Editing a minibinder against beta-hydroxyacyl-ACP dehydratase

The target is beta-hydroxyacyl-ACP dehydratase from Bacteroidales.

Target sequence: MLLKDKFFQVLHEEKVSSNEAVYLCELKADCDVYAGHFPGKPVSPGVCNIEMIRECAEMLVGQDLLIDTIKQCRLTAVASPAVCPKVDVRVMVARVEGTDSYNIIASIADASTSYMEMKATLKVKE

Starting binder sequence: MEEFEFSKSIIEFYAKLLNTPGFDDYKIDKEYDPETNILYVRITFKNGKKINLEYDYDYAPLQ

This is the structural model for those sequences.
């Protein structure tokens, strides 16, 4: 995993079913990305939030996954360890029958704010 | 809206996530809807892979 334990840390997993989980994640304020994004005002890059979702999807599926396409990713609030240090990453997956692909629906939110909503297709890497 | 740009490092990260070799051969299409204040961004890489992003400028203008 590229970002786990560097950009975010998983505090808790709620496995709703074999196809759905919620990961309580803490955004790590000491991540090197914030030195450049942005000095004095840490903002979680959208691409990092997308990778966090992909890594949570790997934990749920138990297979190495690549993003094939991002059908829709709506950025609905600024995520930052300075503002919202703990977020829920919800992942729902559905295997595309007869393929090595998954359709996913995911979100990043806390109790008061939605930060990201995403629909994508992932493929098994191996 | 014409001033919304990704840094080179952000584009490279997206290319890496999609496992595409064409990060230097990509297209960005932008469309701003003033009624909803949403910026729609599509990144298309040479291998046909697409990223569709929607920025709610009321709340998420900095990503």
């Amino acid at each position: 995993m590229l970002l786990k334990d560097k950009f975010f840390q998983v505090l808790h997993e709620e496995k709703v079913s074999s196809n759905e989980a919620v990961y309580l994640c803490e955004l790590k304020a000491d991540c090197d990305v914030y030195a450049g994004h942005f000095p004095g005002k840490p903002v979680s890059p959208g691409v990092c939030n997308i990778e966090m979702i992909r890594e949570c999807a790997e934990m749920l599926v138990g297979q190495d996954l690549l993003i094939d396409t991002i059908k829709q990713c709506r950025l609905t609030a600024v995520a930052s360890p300075a503002v919202c240090p703990k977020v829920d990453v919800r992942v729902m997956v559905a295997r595309v029958e007869g393929t090595d692909s998954y359709n996913i629906i995911a979100s990043i939110a806390d109790a008061s704010t939605s930060y990201m909503e995403m629909k994508a297709t992932l493929k098994v890497k191996e | 809206m014409e001033e919304f740009e990704f840094s080179k490092s952000i584009i490279e990260f997206y290319a890496k996530l999609l496992n595409t070799p064409g990060f230097d051969d990509y297209k960005i299409d932008k469309e701003y809807d003033p009624e909803t204040n949403i910026l729609y961004v599509r990144i298309t890489f040479k291998n046909g892979k697409k990223i569709n992003l929607e920025y709610d400028y009321d709340y998420a203008p900095l990503q």

All structures here are computed models, and every binding outcome is a prediction drawn from them, not a measurement.

Step 1. I10Q/L17M changes helix 1 of the starting binder, our first template. I10 only grazes target P45 and V47, while L17 rests against target V47, E51 and I67. The I10Q/L17M form is predicted to grip the target more tightly and becomes the template. Q10 remains peripheral, but M17 contacts target I50, E51 and I67 and forms a backbone hydrogen bond with I67. Flexible methionine may let the helix settle more snugly, though neither edit is tested alone.

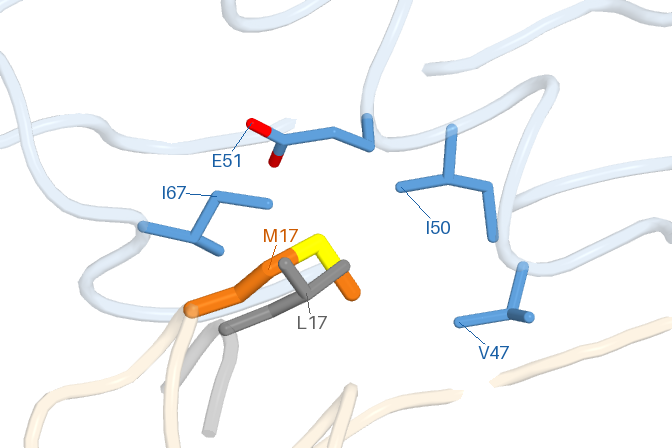
L17M beside target V47, I50, E51 and I67, with the old side chain gray, the new one orange and target residues blue. In every panel, a dashed line is a polar contact in that particular model; only those that persist from model to model count as bonds in the text.

Step 2. E2K/L18F/A51 positions span a loop, helix 1 and strand 3, and the full set of edits is E2K/L18F/I51A. Binder E2 has no lasting target contact, L18 touches target I67, and I51 touches target I70. The variant shows better predicted binding and is the new template. K2 stays off the interface, A51 still meets I70, and F18 lies along the target strand from I67 through I70. The smaller alanine may make room for the broad ring, but the credit cannot yet be divided.

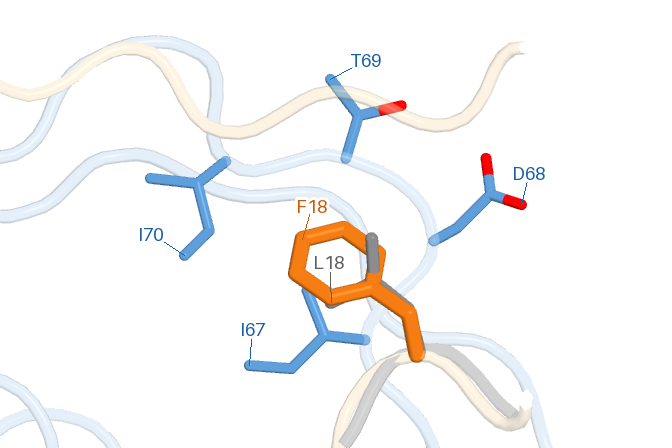
L18F with target I67, D68, T69 and I70.

Step 3. M17L/F18L/A51I restores three starting residues. In the template, M17 touches target I50, E51 and I67, F18 covers target I67 through I70, and A51 meets I70. Versus the template, this combination is predicted to bind worse and is dropped. L17 keeps the same neighbors without the backbone hydrogen bond, L18 reaches only I67, and I51 still touches I70. A bigger residue at 51 apparently cannot fully replace what helix 1 gives up.

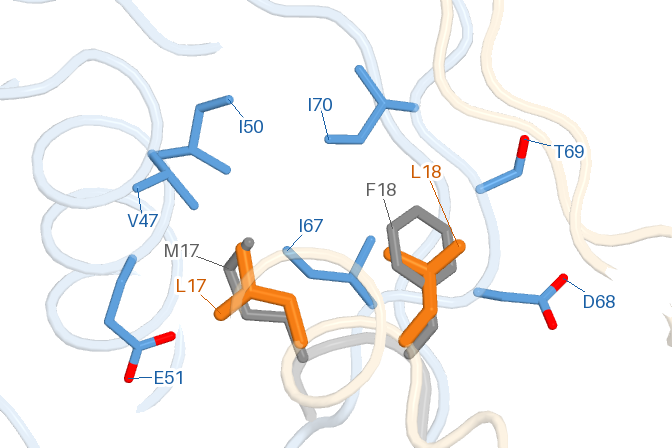
M17L/F18L with target V47, I50, E51 and I67 through I70.

Step 4. L62K puts a charge in binder helix 2, where leucine nestles against target F38 and V78. Predicted binding moves sharply downward, so L62 stays. K62 finds no steady partner, and neighboring binder Q63 loses its contacts with target G46 and L75. The nonpolar patch probably suits lysine poorly, unsettling the end of the binder despite a new salt bridge from binder D56 to target R74.

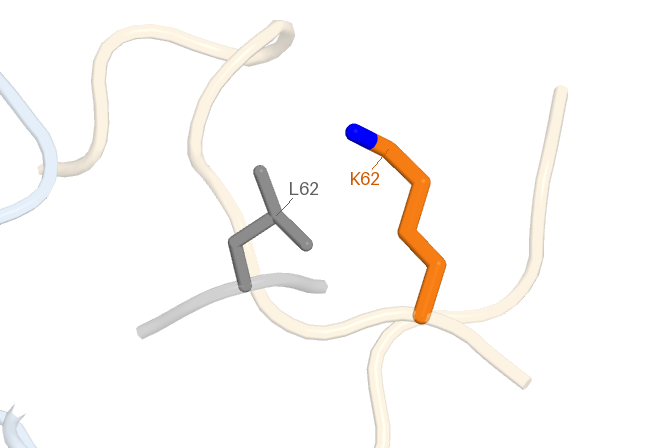
L62K, with the old binder laid onto the new pose and no target residue near enough to draw.

Step 5. K50R edits binder strand 3, where K50 forms a backbone hydrogen bond with target I70. Against the template, the K50R variant roughly ties on predicted affinity and is not adopted. R50 makes the same bond. This fits the nature of strand pairing, which uses main-chain atoms that lysine and arginine supply equally.

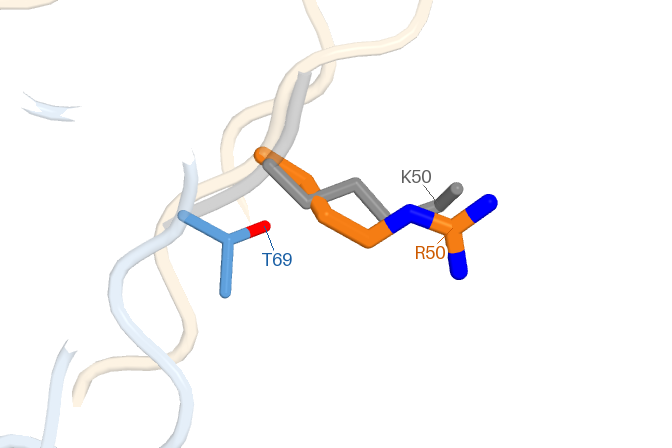
K50R beside target T69.

Step 6. Y59R replaces a tyrosine in binder helix 2 that leans on target V78. The result is expected to be a far poorer binder than the template and is set aside. R59 turns to target T76, touching it and hydrogen bonding to its backbone. Meanwhile binder L62 leaves V78, and Q63 loses its hydrogen bonds to target G46 and A77. The aromatic ring likely helps seat this whole segment.

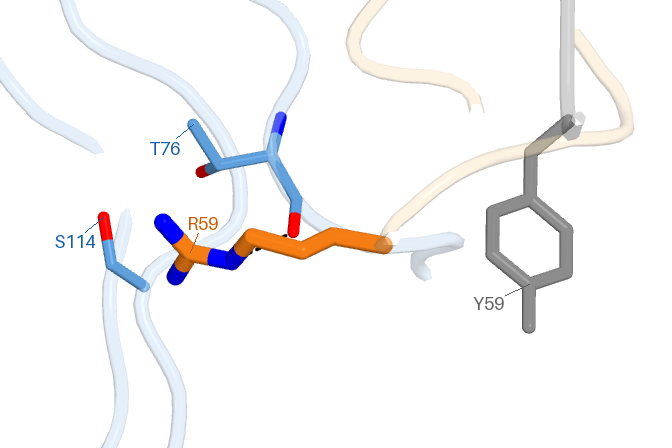
Y59R near target T76 and S114, with the old binder laid onto the new pose.

Step 7. F18I/K49S alters the helix 1 ring covering target I67 through I70 and a strand 3 lysine that forms a salt bridge with target D68. This form is predicted to grip the target much less tightly, and the template stands. I18 reaches only I67, while S49 trades the salt bridge for a hydrogen bond to the D68 backbone. Reduced surface coverage and the missing charge pair could both contribute.

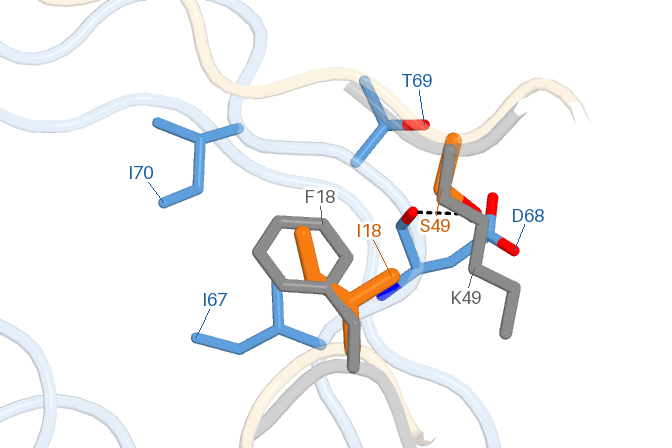
F18I/K49S with target I67, D68, T69 and I70.

Step 8. F18L changes only the binder ring lying across target I67 through I70. The F18L variant shows much poorer predicted binding, so F18 stays. Leucine touches just I67, binder M17 loses its backbone hydrogen bond, and binder K49 no longer lies against target D68. This isolates position 18: being nonpolar seems insufficient without the ring's reach. The milder loss in step 3 hints that a larger residue at 51 partly compensates.

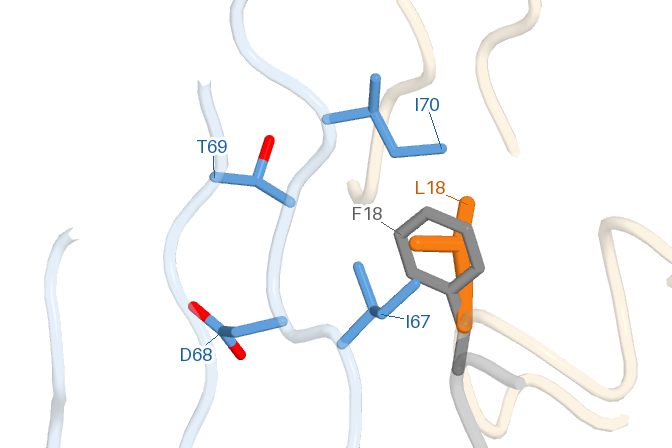
F18L beside target I67 through I70.

Step 9. Q63F edits the binder's terminal residue, which touches target L75 and hydrogen bonds to the backbones of target G46 and A77. Versus the template, Q63F is predicted to bind far worse and is discarded. F63 contacts target L75, A77 and V78, but both hydrogen bonds vanish and binder L62 leaves target F38. Extra nonpolar contact seems a poor trade for polar bonds that position the tail.

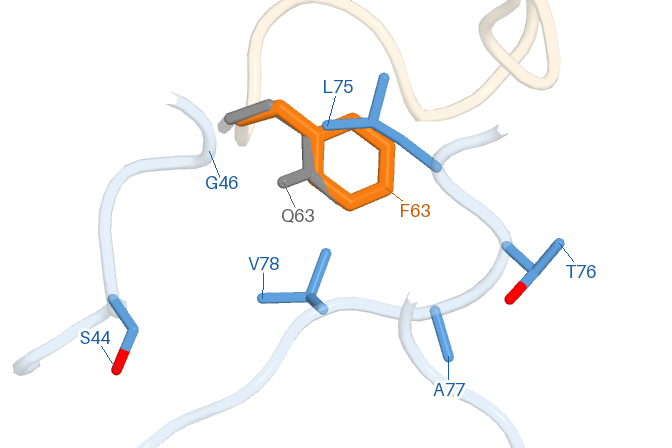
Q63F among target S44, G46 and L75 through V78.

Step 10. Y14H/M17L changes binder helix 1, where Y14 sits against target V47 and I50, and M17 meets target I50, E51 and I67. The direction of predicted binding is steeply downward, and neither edit is kept. H14 touches only V47, and L17 lacks the backbone bond to I67. Smaller, more polar histidine probably covers this nonpolar patch less well, although the two effects cannot be separated.

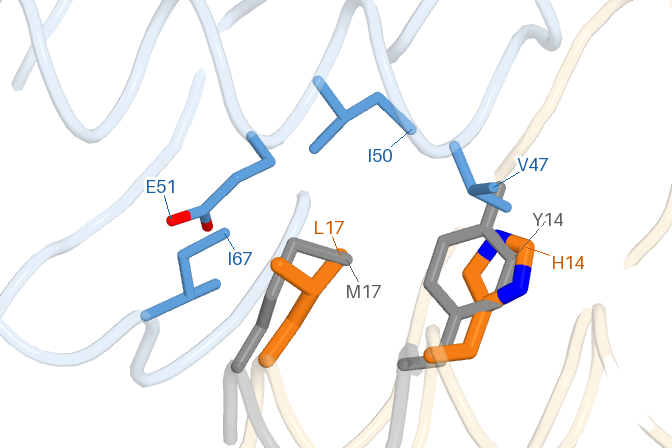
Y14H/M17L with target V47, I50, E51 and I67.

Step 11. K49T replaces the strand 3 lysine that lies against target D68 and pairs with its charge. Against the template, the K49T variant loses on predicted affinity, so K49 remains. Short, neutral threonine only brushes D68. This single edit suggests that the lysine's length and positive charge are useful here.

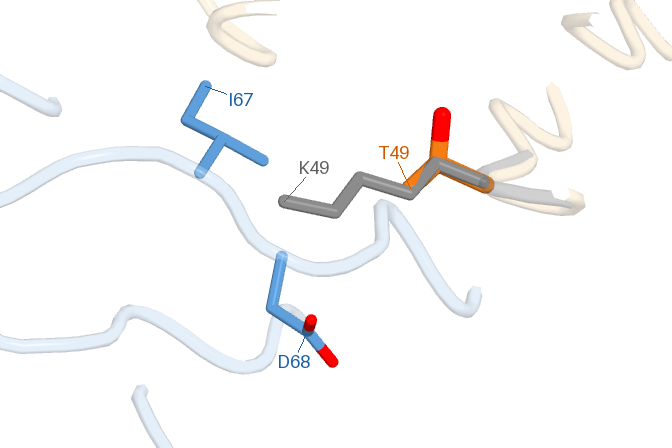
K49T beside target I67 and D68.

Step 12. K50I/L62H/Q63E edits strand 3 and the binder's tail. K50 pairs with the backbone of target I70, L62 touches target F38 and V78, and Q63 engages target G46, L75 and A77. The combination is expected to be a poorer binder than the template and is dropped. Binder I50 keeps the backbone bond, but H62 has no steady contact and E63 merely grazes target H37 and F38. The loosened tail is the likely cause, though the contacts do not explain why the loss is milder than with L62K or Q63F.

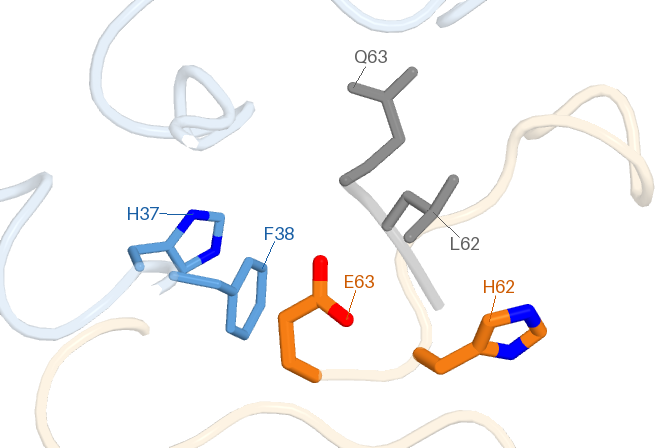
L62H/Q63E near target H37 and F38, with the old binder laid onto the new pose.

Step 13. F13L shrinks a helix 1 residue that touches target L2, L3, V47 and E51. The F13L form is predicted to grip the target more tightly and becomes the template. L13 gives up L2 and L3, keeps V47 and E51, and adds target C48. Binder Q10 now settles against V47, and M17 reaches target R54. Leucine may let the binder and target helices fit together more closely than the bulky ring allows.

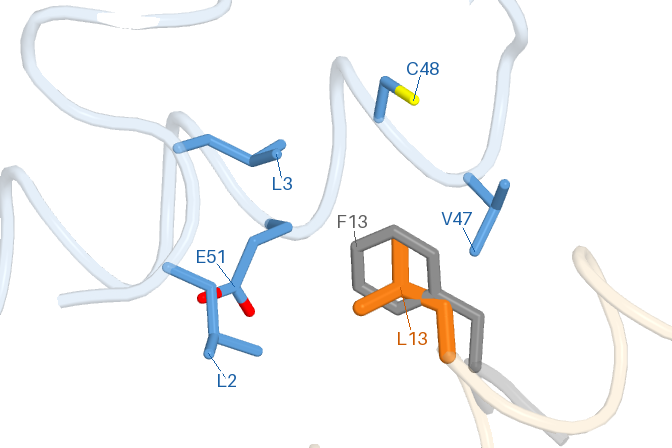
F13L among target L2, L3, V47, C48 and E51.

Step 14. F18S/N52F replaces the ring over target I67 through I70 and an asparagine in strand 3. N52 pairs with target I70 and C73 through its backbone, while its side chain hydrogen bonds to the backbone of target I70 and K71. The variant shows much poorer predicted binding and is rejected. S18 scarcely reaches I67. F52 keeps the strand pairing and touches K71, but cannot make the side-chain bonds. Losing F18 could suffice to explain this, so the cost of N52F is uncertain.

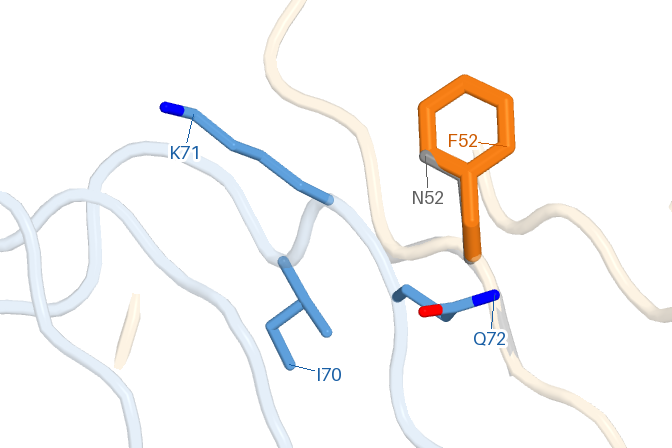
N52F with target I70, K71 and Q72.

Step 15. K16E reverses a charge in binder helix 1, where K16 only skims target L2 and L66. Versus the template, K16E is predicted to bind about equally well and is not carried forward. E16 rests against L2. Neither residue forms a salt bridge with the target, which may be why this edge position accepts either charge.

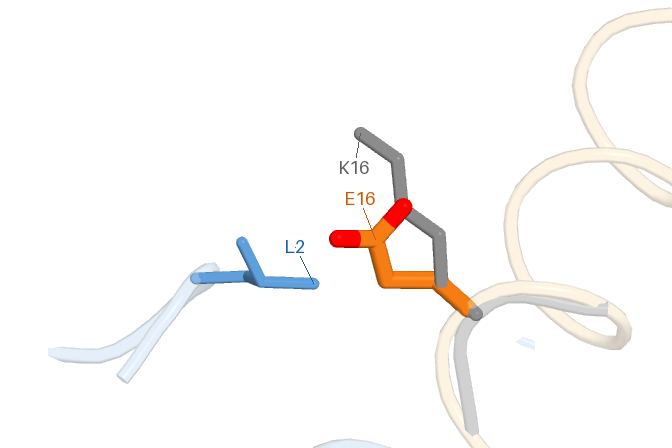
K16E beside target L2.

Step 16. Y59R is now tried on the template carrying L13, where Y59 still leans on target V78. Predicted binding moves downward, and tyrosine stays. R59 touches target T76, binder L62 again leaves V78, and Q63 again loses its bonds to target G46 and A77. The penalty is smaller than in step 6, but the repeated pattern supports a role for Y59 in positioning the tail.

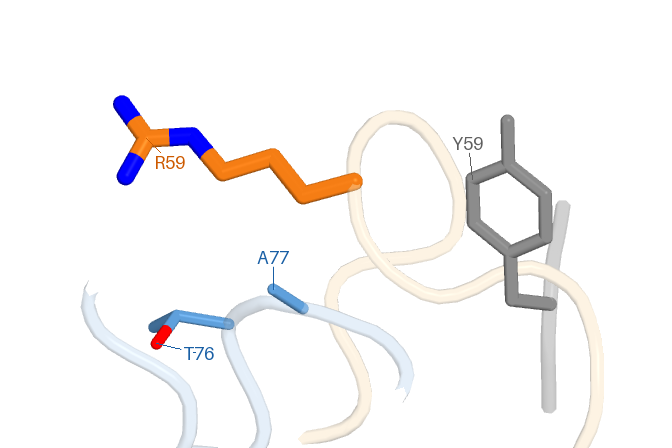
Y59R near target T76 and A77, with the old binder laid onto the new pose.

Step 17. K16E/A51S edits the helix 1 lysine that skims target L2 and L66 and the strand 3 alanine that touches target I70. Against the template, this variant loses heavily on predicted affinity and is dropped. E16 rests on L2 and S51 still meets I70, so the contacts offer no clear explanation. Since K16E alone changes little, suspicion falls on A51S, whose hydroxyl may be costly to bury against isoleucine.

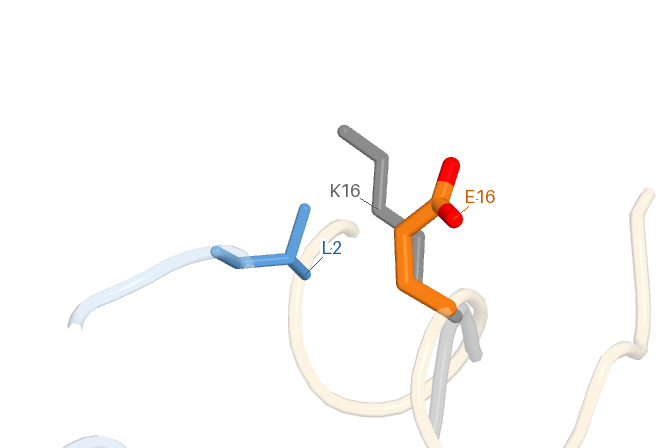
K16E with target L2.

The best design is the template from step 13. It carries E2K/I10Q/F13L/L17M/L18F/I51A and is predicted to bind far better than the starting design, with a confidently modeled interface.

Final binder sequence: MKEFEFSKSQIELYAKMFNTPGFDDYKIDKEYDPETNILYVRITFKNGKKANLEYDYDYAPLQ

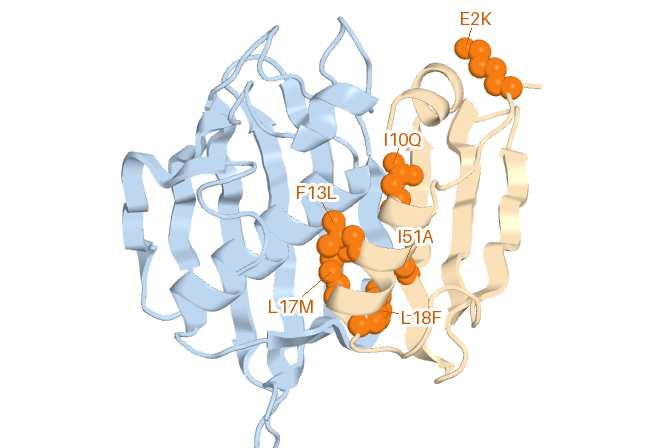
The whole final complex, with the target pale blue, the binder pale orange and side chains that differ from the start as orange spheres.

The predictions favor a binder whose strand 3 pairs with the target backbone at I70, C73 and L75, through binder positions 50, 52 and 54. Along that strand, they favor a long, positive K49 facing target D68 and a nonpolar residue at 51, alanine in the best design. Binder N52 adds side-chain hydrogen bonds, E54 forms a salt bridge with target R74, and Y55 touches target L75, though none of these three is tested alone.

In binder helix 1, the models favor nonpolar side chains sized to their sites: a broad phenylalanine at 18 over target I67 through I70, but a smaller leucine at 13 against target V47 and C48. Y14 and M17 also appear useful, on evidence from combined edits. At the binder's far end, Y59 and L62 cover target V78, with L62 also reaching F38, while Q63 hydrogen bonds to the target backbone.

The predictions argue against shrinking binder F18, removing the charge at 49, placing a positive charge at 59 or 62, exchanging Q63 for a nonpolar ring and, probably, making 51 polar. Binder positions 16 and 50 look more forgiving, at least of glutamate and arginine respectively.